The binder, a nanobody, covers a helical face of its target, the C-terminal domain-containing protein of a TetR family transcriptional regulator from Laribacter hongkongensis. The binding effects described here come from structure-based predictions; none was measured.

Target sequence: MQALVDNIRQGVQENLAPDHSALQLEMLAEAARNPKVAELLRDADTAARQRLHDLLVSPRTSLTPEQASDLHGALDTLCTLFNGLLIRAVLHPQLDREALVRSIQRAVLGILAPLEGLFQPA
Starting binder: DVQLVESGGGVVQPGGSLRLSCVASGYIFGVIAMGWYRQAPGKEREKVAHILPSGRTNYADSAKGRFTISRDESKNTVYLQMNSLRPEDTAAYYCRAFVGTLFPSYWGQGTLVTVSS

The two are predicted to dock like this:
């Protein structure tokens, strides 16, 4: 968890960068029209989600089906928040980045707090 | 981790040409788009061009008509062909790789291009 929390500021800044957000949205639009591009983006997203899972949960941790479902929901929610930044950057290029970083940090901690018992110690 | 190594920079006279190459290695399964950026002395880094998985390209206004980005997927290499070079093209040129939509992209260390009479 600490590694994820430490990287939130950098992640928000990257997703809010105008050239980064514009390119990522362009790729998503291509995926909507091109099944091969959609497959590449799905594969990349799956790999990124697995890396996030592995940062939080030891391979030795055994999860009940309910714990696994809750973790999947939390991870998908985090991905949703970060993907949403792409849209915010295009619509509001002058948004207050520091306020958004603080709010996202609180949201991430709140989403993960019920699952802290599953996480690797820092 | 994705490693990016640029090559092909150098010194060239105005009107000349250079071809930059960027080879991606490491965890490349997630690399879906690549681009070229540049930073002139005292200026901010700016996009030059990018290429999407479909092959669709996009160019900055300063590069249109003179520069061409291309990709060889079999070699995980992206190229920038730079023609009709001008002194204002003098900069460090950086390769960038985009891995999905979730987290930061990767950058190379850069290759220097100098256009001088």
């Amino acid at each position: 968890m600490q590694a994820l929390v430490d990287n939130i500021r950098q992640g928000v800044q990257e997703n809010l960068a105008p050239d980064h957000s514009a390119l990522q949205l362009e790729m998503l639009a291509e995926a909507a029209r091109n099944p091969k591009v959609a497959e590449l983006l799905r594969d990349a997203d799956t790999a990124a989600r697995q890396r996030l899972h592995d940062l939080l949960v030891s391979p030795r941790t055994s999860l009940t089906p309910e714990q696994a479902s809750d973790l999947h929901g939390a991870l998908d929610t985090l991905c949703t928040l970060f993907n949403g930044l792409l849209i915010r950057a295009v619509l509001h290029p002058q948004l207050d980045r520091e306020a958004l970083v603080r709010s996202i940090q609180r949201a991430v901690l709140g989403i993960l707090a019920p699952l802290e018992g599953l996480f690797q110690p820092a | 981790d994705v490693q990016l190594v640029e090559s092909g920079g150098g010194v060239v006279q105005p009107g000349g040409s250079l071809r930059l190459s960027c080879v991606a290695s490491g965890y490349i399964f997630g690399v879906i788009a690549m681009g070229w950026y540049r930073q002139a002395p005292g200026k901010e880094r700016e996009k030059v061009a990018h290429i999407l998985p479909s092959g669709r390209t996009n160019y900055a206004d300063s590069a249109k008509g003179r520069f061409t980005i291309s990709r060889d997927e079999s070699k995980n290499t992206v190229y920038l062909q730079m023609n009709s070079l001008r002194p204002e093209d003098t900069a460090a040129y950086y390769c960038r790789a985009f891995v999905g939509t979730l987290f930061p992209s990767y950058w190379g260390q850069g290759t220097l291009v100098t256009v001088s009479s």

Residues are numbered sequentially along each chain shown, not by an antibody scheme. The covered face mixes greasy patches (target Leu23, Met27, Ala47, Ala48, Leu52, Phe82) with acidic residues (Glu14, Glu26, Glu30, Asp45) and a few basic ones, notably Arg51. In the starting model, binder Arg96 in CDR3 formed salt bridges with target Glu14 and Asp19, and Arg56 in CDR2 formed one with Glu30. Phe98 in CDR3 lay against His20 and Leu23, while Ile32 in CDR1 covered Met27 and Leu41. This design was the first current lead.

## Round 1: positions 56, 100 and 104

The swaps were Arg56 to Lys in CDR2, with Gly100 to Lys and Pro104 to Ser in CDR3. The trio was inferior by the score, so the starting design stayed the current lead. Lys56 exchanged the salt bridge with target Glu30 for one with Glu26. Lys100 lay against Ala44 and Asp45, but the backbone hydrogen bond from position 100 to Gln24 was gone. Ser104 only grazed Gln10, which Pro104 had covered; its smaller side chain may have contributed.

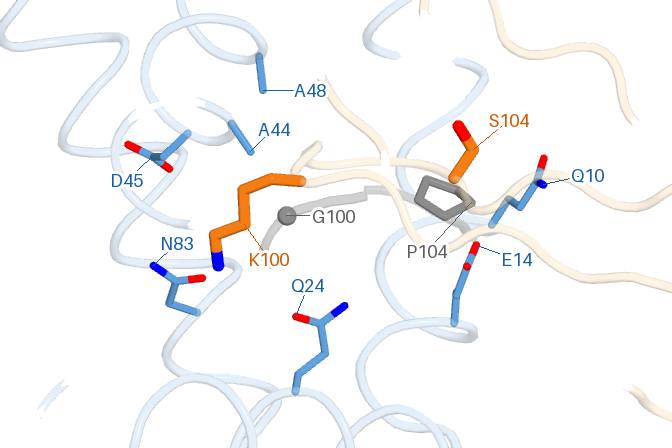
Gly100 to Lys and Pro104 to Ser, with the old side chain gray, the new one orange and target residues including Gln10, Gln24 and Asp45 blue. Throughout, dashed lines are the polar contacts of just the one model drawn; some don't hold up in repeat predictions, and the text doesn't count them.

## Round 2: positions 30 and 102

Gly30 to Met in CDR1 was paired with Leu102 to Ile in CDR3. Superior by the score, the pair was carried forward as the current lead. Gly30 had merely skimmed target Ala44, whereas Met30 rested on Ala47, Ala48 and Arg51. Position 102 moved its contacts from Ala48 and Cys79 to Leu52, Leu78 and Phe82. The hydrophobic surface added by Met30 probably helped, though the two swaps were not separated.

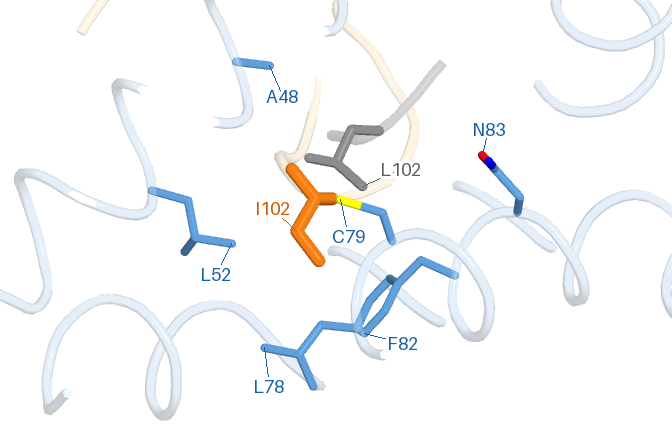
Leu102 to Ile beside target Leu52, Leu78, Cys79 and Phe82.

## Round 3: positions 53, 96 and 103

This round combined Pro53 to Glu in CDR2 with Arg96 to Phe and Phe103 to Leu in CDR3. By the score it was far inferior, and the current lead stood. Pro53 had covered target Met27 and Leu40, Arg96 had bridged Glu14 and Asp19, and Phe103 had filled a site lined by Ala48, Arg51, Leu52 and Leu55. The variant gave no reliable modelled placement, so its new contacts cannot be read. Uncharged Phe96 could not replace the salt bridges, a likely part of the loss.

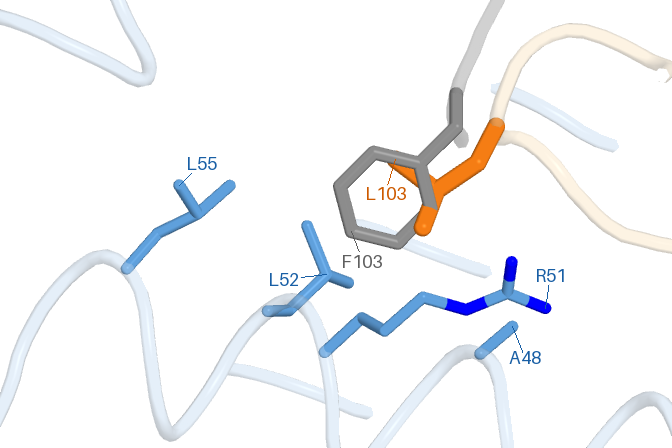
Phe103 to Leu near target Ala48, Arg51, Leu52 and Leu55.

## Round 4: positions 53, 54 and 98

Here Pro53 became Phe and Ser54 became Arg, both in CDR2, and Phe98 became Trp in CDR3. The set proved far inferior by the score, leaving the current lead in place. Phe53 kept target Leu40 but lost Met27. Ser54 had hydrogen-bonded to Glu30; Arg54 instead sat near Lys36, and that repulsion between like charges may have hurt. Trp98 held on to His20 and Leu23 and even added a hydrogen bond to His20, so its own contacts do not account for the drop.

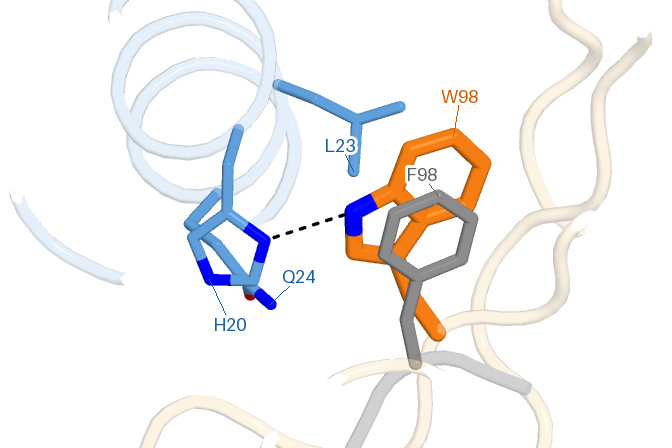
Phe98 to Trp against target His20, Leu23 and Gln24.

## Round 5: positions 29 and 101

Phe29 to Val in CDR1 was tried with Thr101 to Leu in CDR3. The result was inferior by the score, and the current lead was kept. Val29 skimmed target Ala44 and Ala47 much as Phe29 had. Thr101 had made a backbone hydrogen bond to Asn15 and side-chain hydrogen bonds to Asn83, all lost with Leu101, which leaned on Gln24, Leu28 and Asn83 instead. The bulkier side chain may have suited this spot poorly.

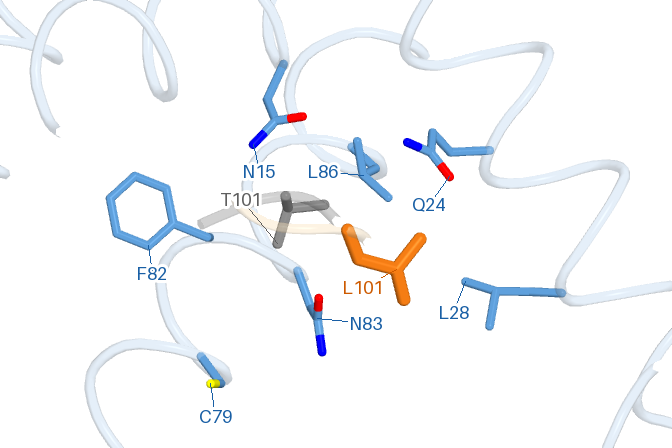
Thr101 to Leu among target Asn15, Gln24, Leu28 and Asn83.

## Round 6: positions 27, 101 and 103

The swaps were Tyr27 to Ile in CDR1, plus Thr101 to Tyr and Phe103 to Met in CDR3. Together they were inferior by the score; the current lead did not change. Ile27 kept target Arg51 but dropped Ala47. Tyr101 retained the backbone hydrogen bond to Asn15 but lost the side-chain ones to Asn83. Met103 touched only Arg51, where Phe103 had also covered Ala48, Leu52 and Leu55. Losing that aromatic surface is one plausible cause.

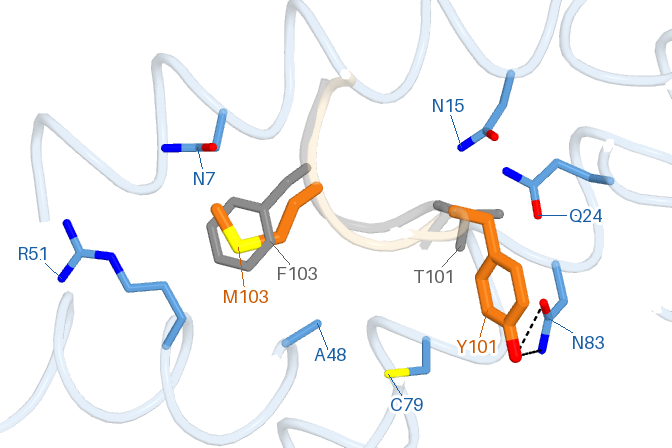
Thr101 to Tyr and Phe103 to Met near target Asn15, Ala48, Arg51 and Asn83.

## Round 7: positions 31 and 103

Val31 to Pro in CDR1 joined Phe103 to Tyr in CDR3. This pair, too, was inferior by the score and was not adopted. Tyr103 kept target Ala48 and Arg51 but lost Leu52 and Leu55, perhaps because its added polar group suits leucines less well. The whole binder also shifted: Met30 lost Ala47, Ala48 and Arg51, while His50 gained a hydrogen bond to Glu26. That movement blurs the contribution of either swap.

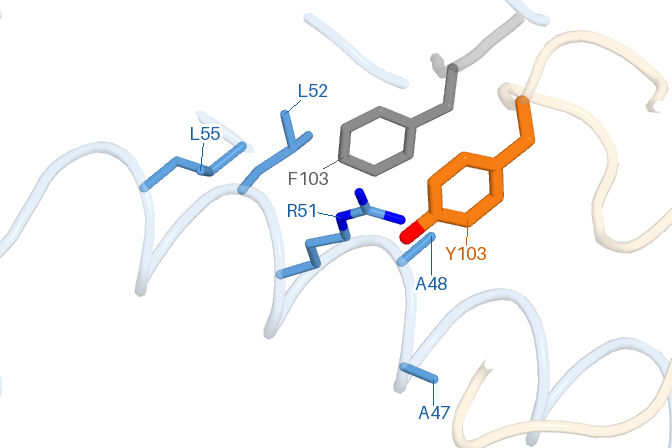
Phe103 to Tyr beside target Ala48, Arg51, Leu52 and Leu55.

## Round 8: positions 27, 98 and 99

Tyr27 to Phe in CDR1 was combined with Phe98 to Ser and Val99 to Ile in CDR3. The combination was far inferior by the score, and the current lead remained. Tyr27 had lain on target Ala47 and Arg51, Phe98 on His20 and Leu23, and the backbone of Val99 had hydrogen-bonded to Gln24. No dependable pose came out of the model. Small, polar Ser98 could not supply the surface of Phe98, a probable weakness.

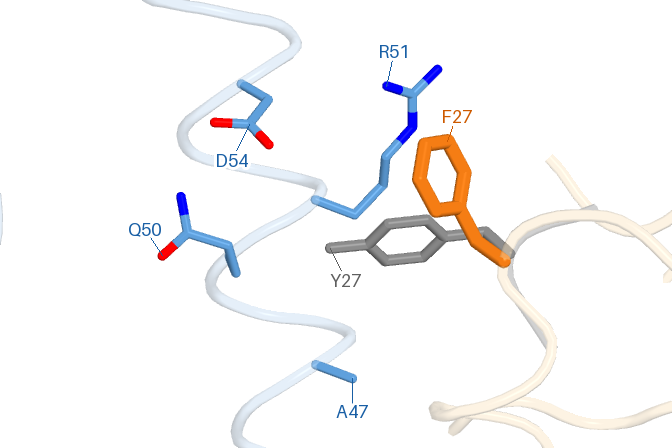
Tyr27 to Phe, laid onto the earlier design's pose, with target Ala47, Gln50, Arg51 and Asp54.

## Round 9: positions 29 and 105

This round swapped Phe29 to Tyr in CDR1 and Ser105 to Lys in CDR3. Far inferior by the score, the pair was dropped. Phe29 had only skimmed target Asp43, Ala44 and Ala47, while Ser105 had hydrogen-bonded to Glu14 through both backbone and side chain. The variant's placement was too uncertain to interpret. Lysine's charge is opposite to that of Glu14, so simple charge matching does not explain the result.

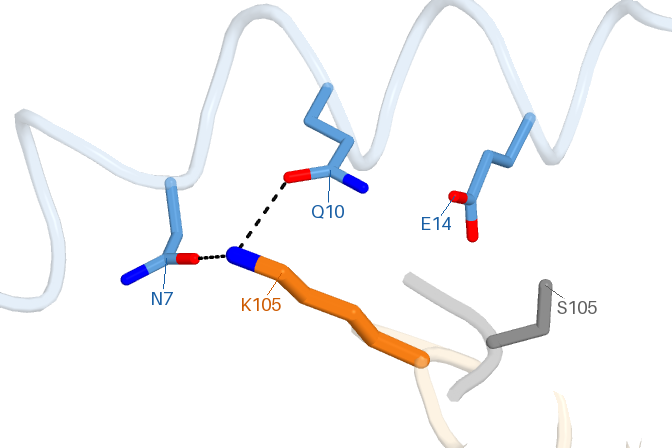
Ser105 to Lys facing target Asn7, Gln10 and Glu14.

## Round 10: positions 30 and 32

Two CDR1 swaps, Met30 to Tyr and Ile32 to Phe, were tested together. They were far inferior by the score, so neither was carried forward. Yet Tyr30 still covered target Ala47, Ala48 and Arg51, and Phe32 kept Met27 while adding Gln24. Beyond the loss of Thr101's contact with Asn83, little changed. The contacts do not explain so large a fall.

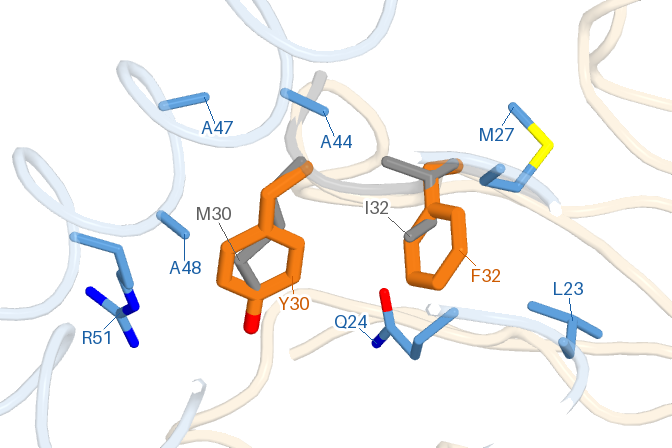
Met30 to Tyr and Ile32 to Phe over target Gln24, Met27, Ala47 and Arg51.

## Round 11: positions 30, 32 and 102

Met30 to Leu and Ile32 to Phe in CDR1 accompanied Ile102 to Tyr in CDR3. The trio came out far inferior by the score; the current lead held. Ile102 had nestled against target Leu52, Leu78 and Phe82, a greasy setting where tyrosine's size and polar group may be unwelcome. With no trustworthy pose, that remains a guess, and the blame cannot be divided among the swaps.

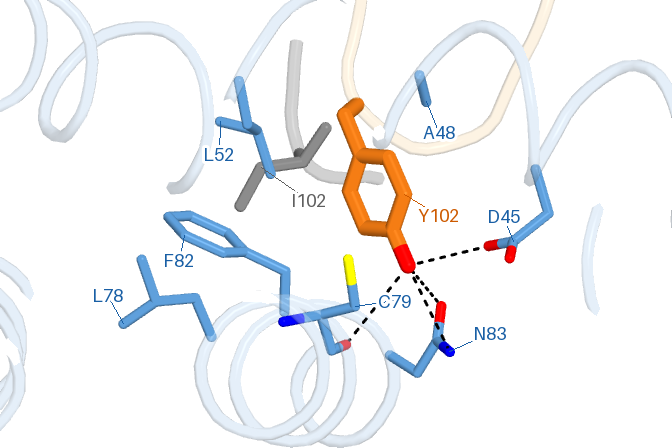
Ile102 to Tyr near target Leu52, Leu78, Cys79 and Phe82.

## Round 12: positions 54 and 105

Ser54 to Asp in CDR2 was paired with Ser105 to Gln in CDR3. The two designs were level by the score, and the current lead was retained. Asp54 gave up the hydrogen bond to target Glu30 and touched Val37. Gln105 kept the backbone hydrogen bond to Glu14 but not the side-chain one. Arg96 exchanged its salt bridge with Glu14 for a hydrogen bond to His20. Gains and losses may simply have balanced.

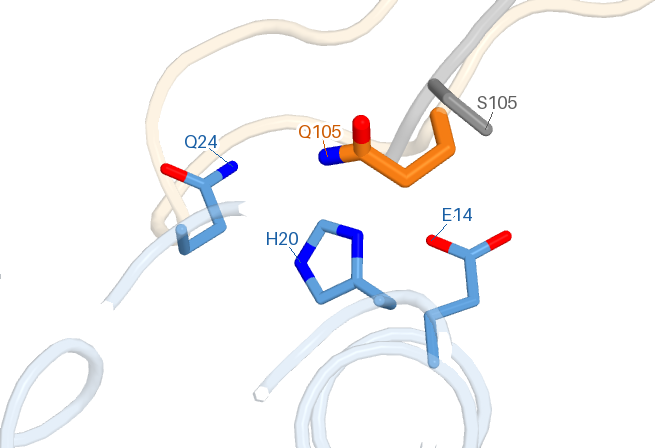
Ser105 to Gln beside target Glu14, His20 and Gln24.

## Round 13: positions 53, 54 and 100

Pro53 to Ile and Ser54 to Ala in CDR2 were made with Gly100 to Arg in CDR3. Superior by the score, all three entered the current lead. Ile53 preserved contact with target Met27 and Leu40, while Ala54 gave up the hydrogen bond to Glu30. Gly100 had scarcely met Gln24; Arg100 hydrogen-bonded to Gln24 and Asn83 and formed a salt bridge with Asp45. That pairing of opposite charges is the likeliest source of the gain, though it was not isolated.

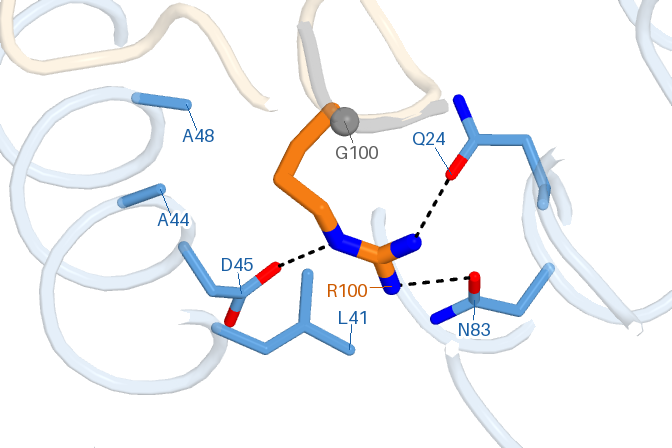
Gly100 to Arg with target Gln24, Asp45 and Asn83.

## Round 14: positions 53, 101 and 103

Ile53 to Met in CDR2 came with Thr101 to Gln and Phe103 to Val in CDR3. These were inferior by the score and were set aside. Met53 lost its steady hold on target Met27 and Leu40. Gln101 kept the backbone hydrogen bond to Asn15 and gained one to Asp45. Val103 held none of the four residues Phe103 had covered, as might be expected of a much smaller side chain.

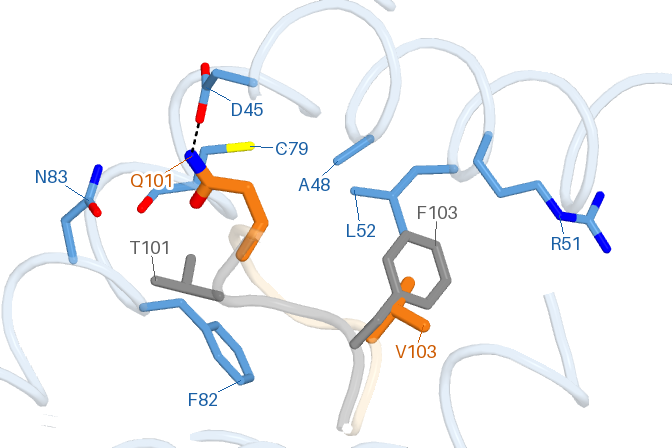
Thr101 to Gln and Phe103 to Val near target Asp45, Arg51, Leu52 and Cys79.

## Round 15: positions 27, 31 and 101

Tyr27 to Glu and Val31 to Leu in CDR1 were joined by Thr101 to Ala in CDR3. The outcome was level by the score, so the current lead stayed. Glu27 replaced tyrosine's hydrogen bond to target Arg51 with a salt bridge, a natural match of charges. Leu31 still only brushed Ala44. Ala101 lost the backbone hydrogen bond to Asn15 and grazed Phe82, at no evident overall cost.

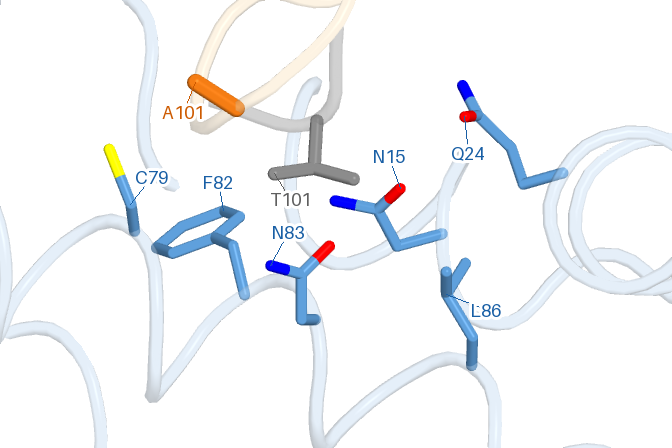
Thr101 to Ala among target Asn15, Cys79, Phe82 and Asn83.

## Round 16: positions 102 and 104

Both swaps, Ile102 to Leu and Pro104 to Asn, were in CDR3. Again the score was level, and the current lead went unchanged. Leu102 kept target Leu78, Cys79 and Phe82 and added Leu52, as one might expect from a side chain of similar size and greasiness. Asn104 held Gln10 but released Glu14.

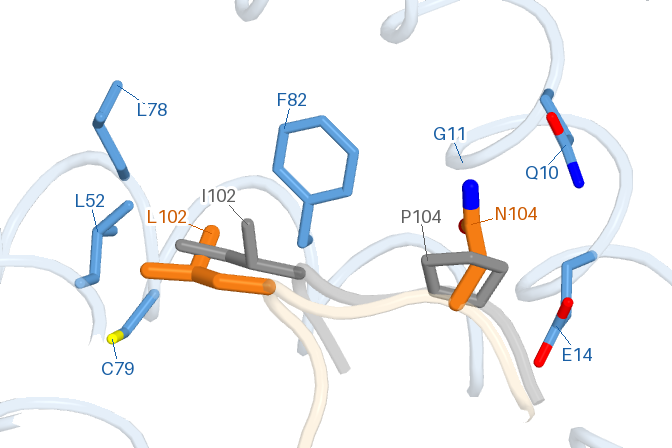
Ile102 to Leu and Pro104 to Asn with target Gln10, Glu14, Leu52 and Phe82.

## Round 17: positions 29, 33 and 101

Phe29 to Ala and Ala33 to Ile in CDR1 were made alongside Thr101 to Gly in CDR3. The set was superior by the score and became the current lead. Ala29 skimmed the same target residues as Phe29. Ile33 settled firmly on Leu23 and Met27, which Ala33 had hardly reached; this added hydrophobic surface probably helped. Gly101 gave up the backbone hydrogen bond to Asn15, and Arg96 lost its salt bridge with Asp19, so the gain came despite some losses.

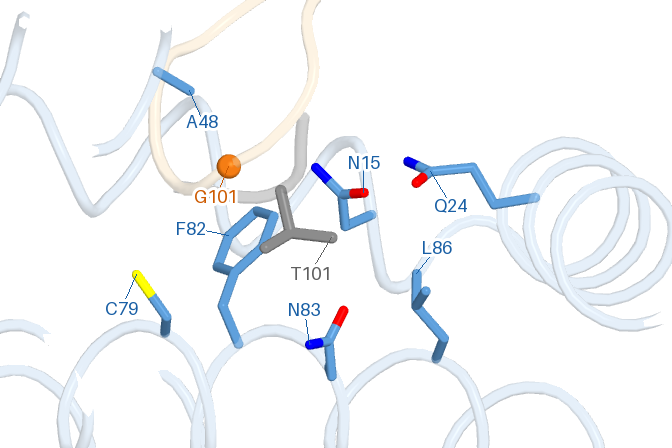
Thr101 to Gly near target Asn15, Ala48, Phe82 and Asn83.

## The final design

The round 17 design was the best overall, far superior by the score to the starting one. It carried Ala29, Met30, Ile33, Ile53, Ala54, Arg100, Gly101 and Ile102, and its modelled interface was confident.

Final binder: DVQLVESGGGVVQPGGSLRLSCVASGYIAMVIIMGWYRQAPGKEREKVAHILIAGRTNYADSAKGRFTISRDESKNTVYLQMNSLRPEDTAAYYCRAFVRGIFPSYWGQGTLVTVSS

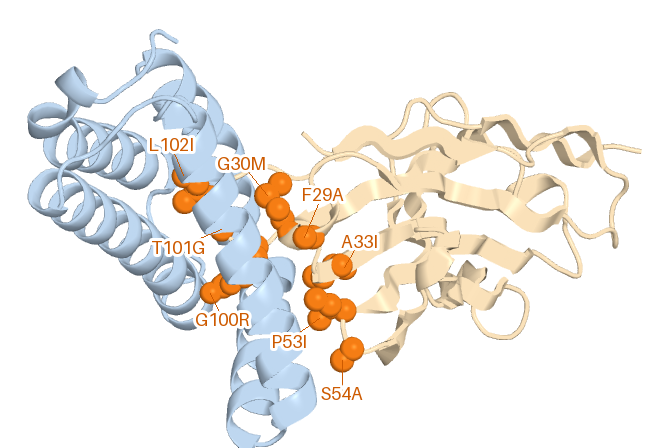
The whole final complex, with the target pale blue, the binder pale orange and side chains that differ from the start shown as orange spheres.

## What this target wants from a binder

The predictions favored hydrophobic side chains over the target's greasy patches: Met30 over Ala47 and Ala48, Ile33 and Ile53 around Met27, and Ile102 by Phe82, where leucine did as well alongside another swap. Phe103 was best left alone: every set replacing it with Leu, Met, Tyr or Val fared worse. Position 101 seemed to prefer a small residue, since sets with Leu, Tyr or Gln lost ground while those with Ala or Gly did not.

Charge mattered where it met its opposite. Arg100 toward Asp45 and Arg96 toward Glu14 looked valuable, and either Tyr or Glu at position 27 could engage Arg51. The hydrogen bond from Ser54 to Glu30 appeared dispensable, but Arg54 near Lys36 is worth avoiding. So, more tentatively, are Phe32, Ser98 and Lys105, which appeared only in far inferior sets and were never tested alone.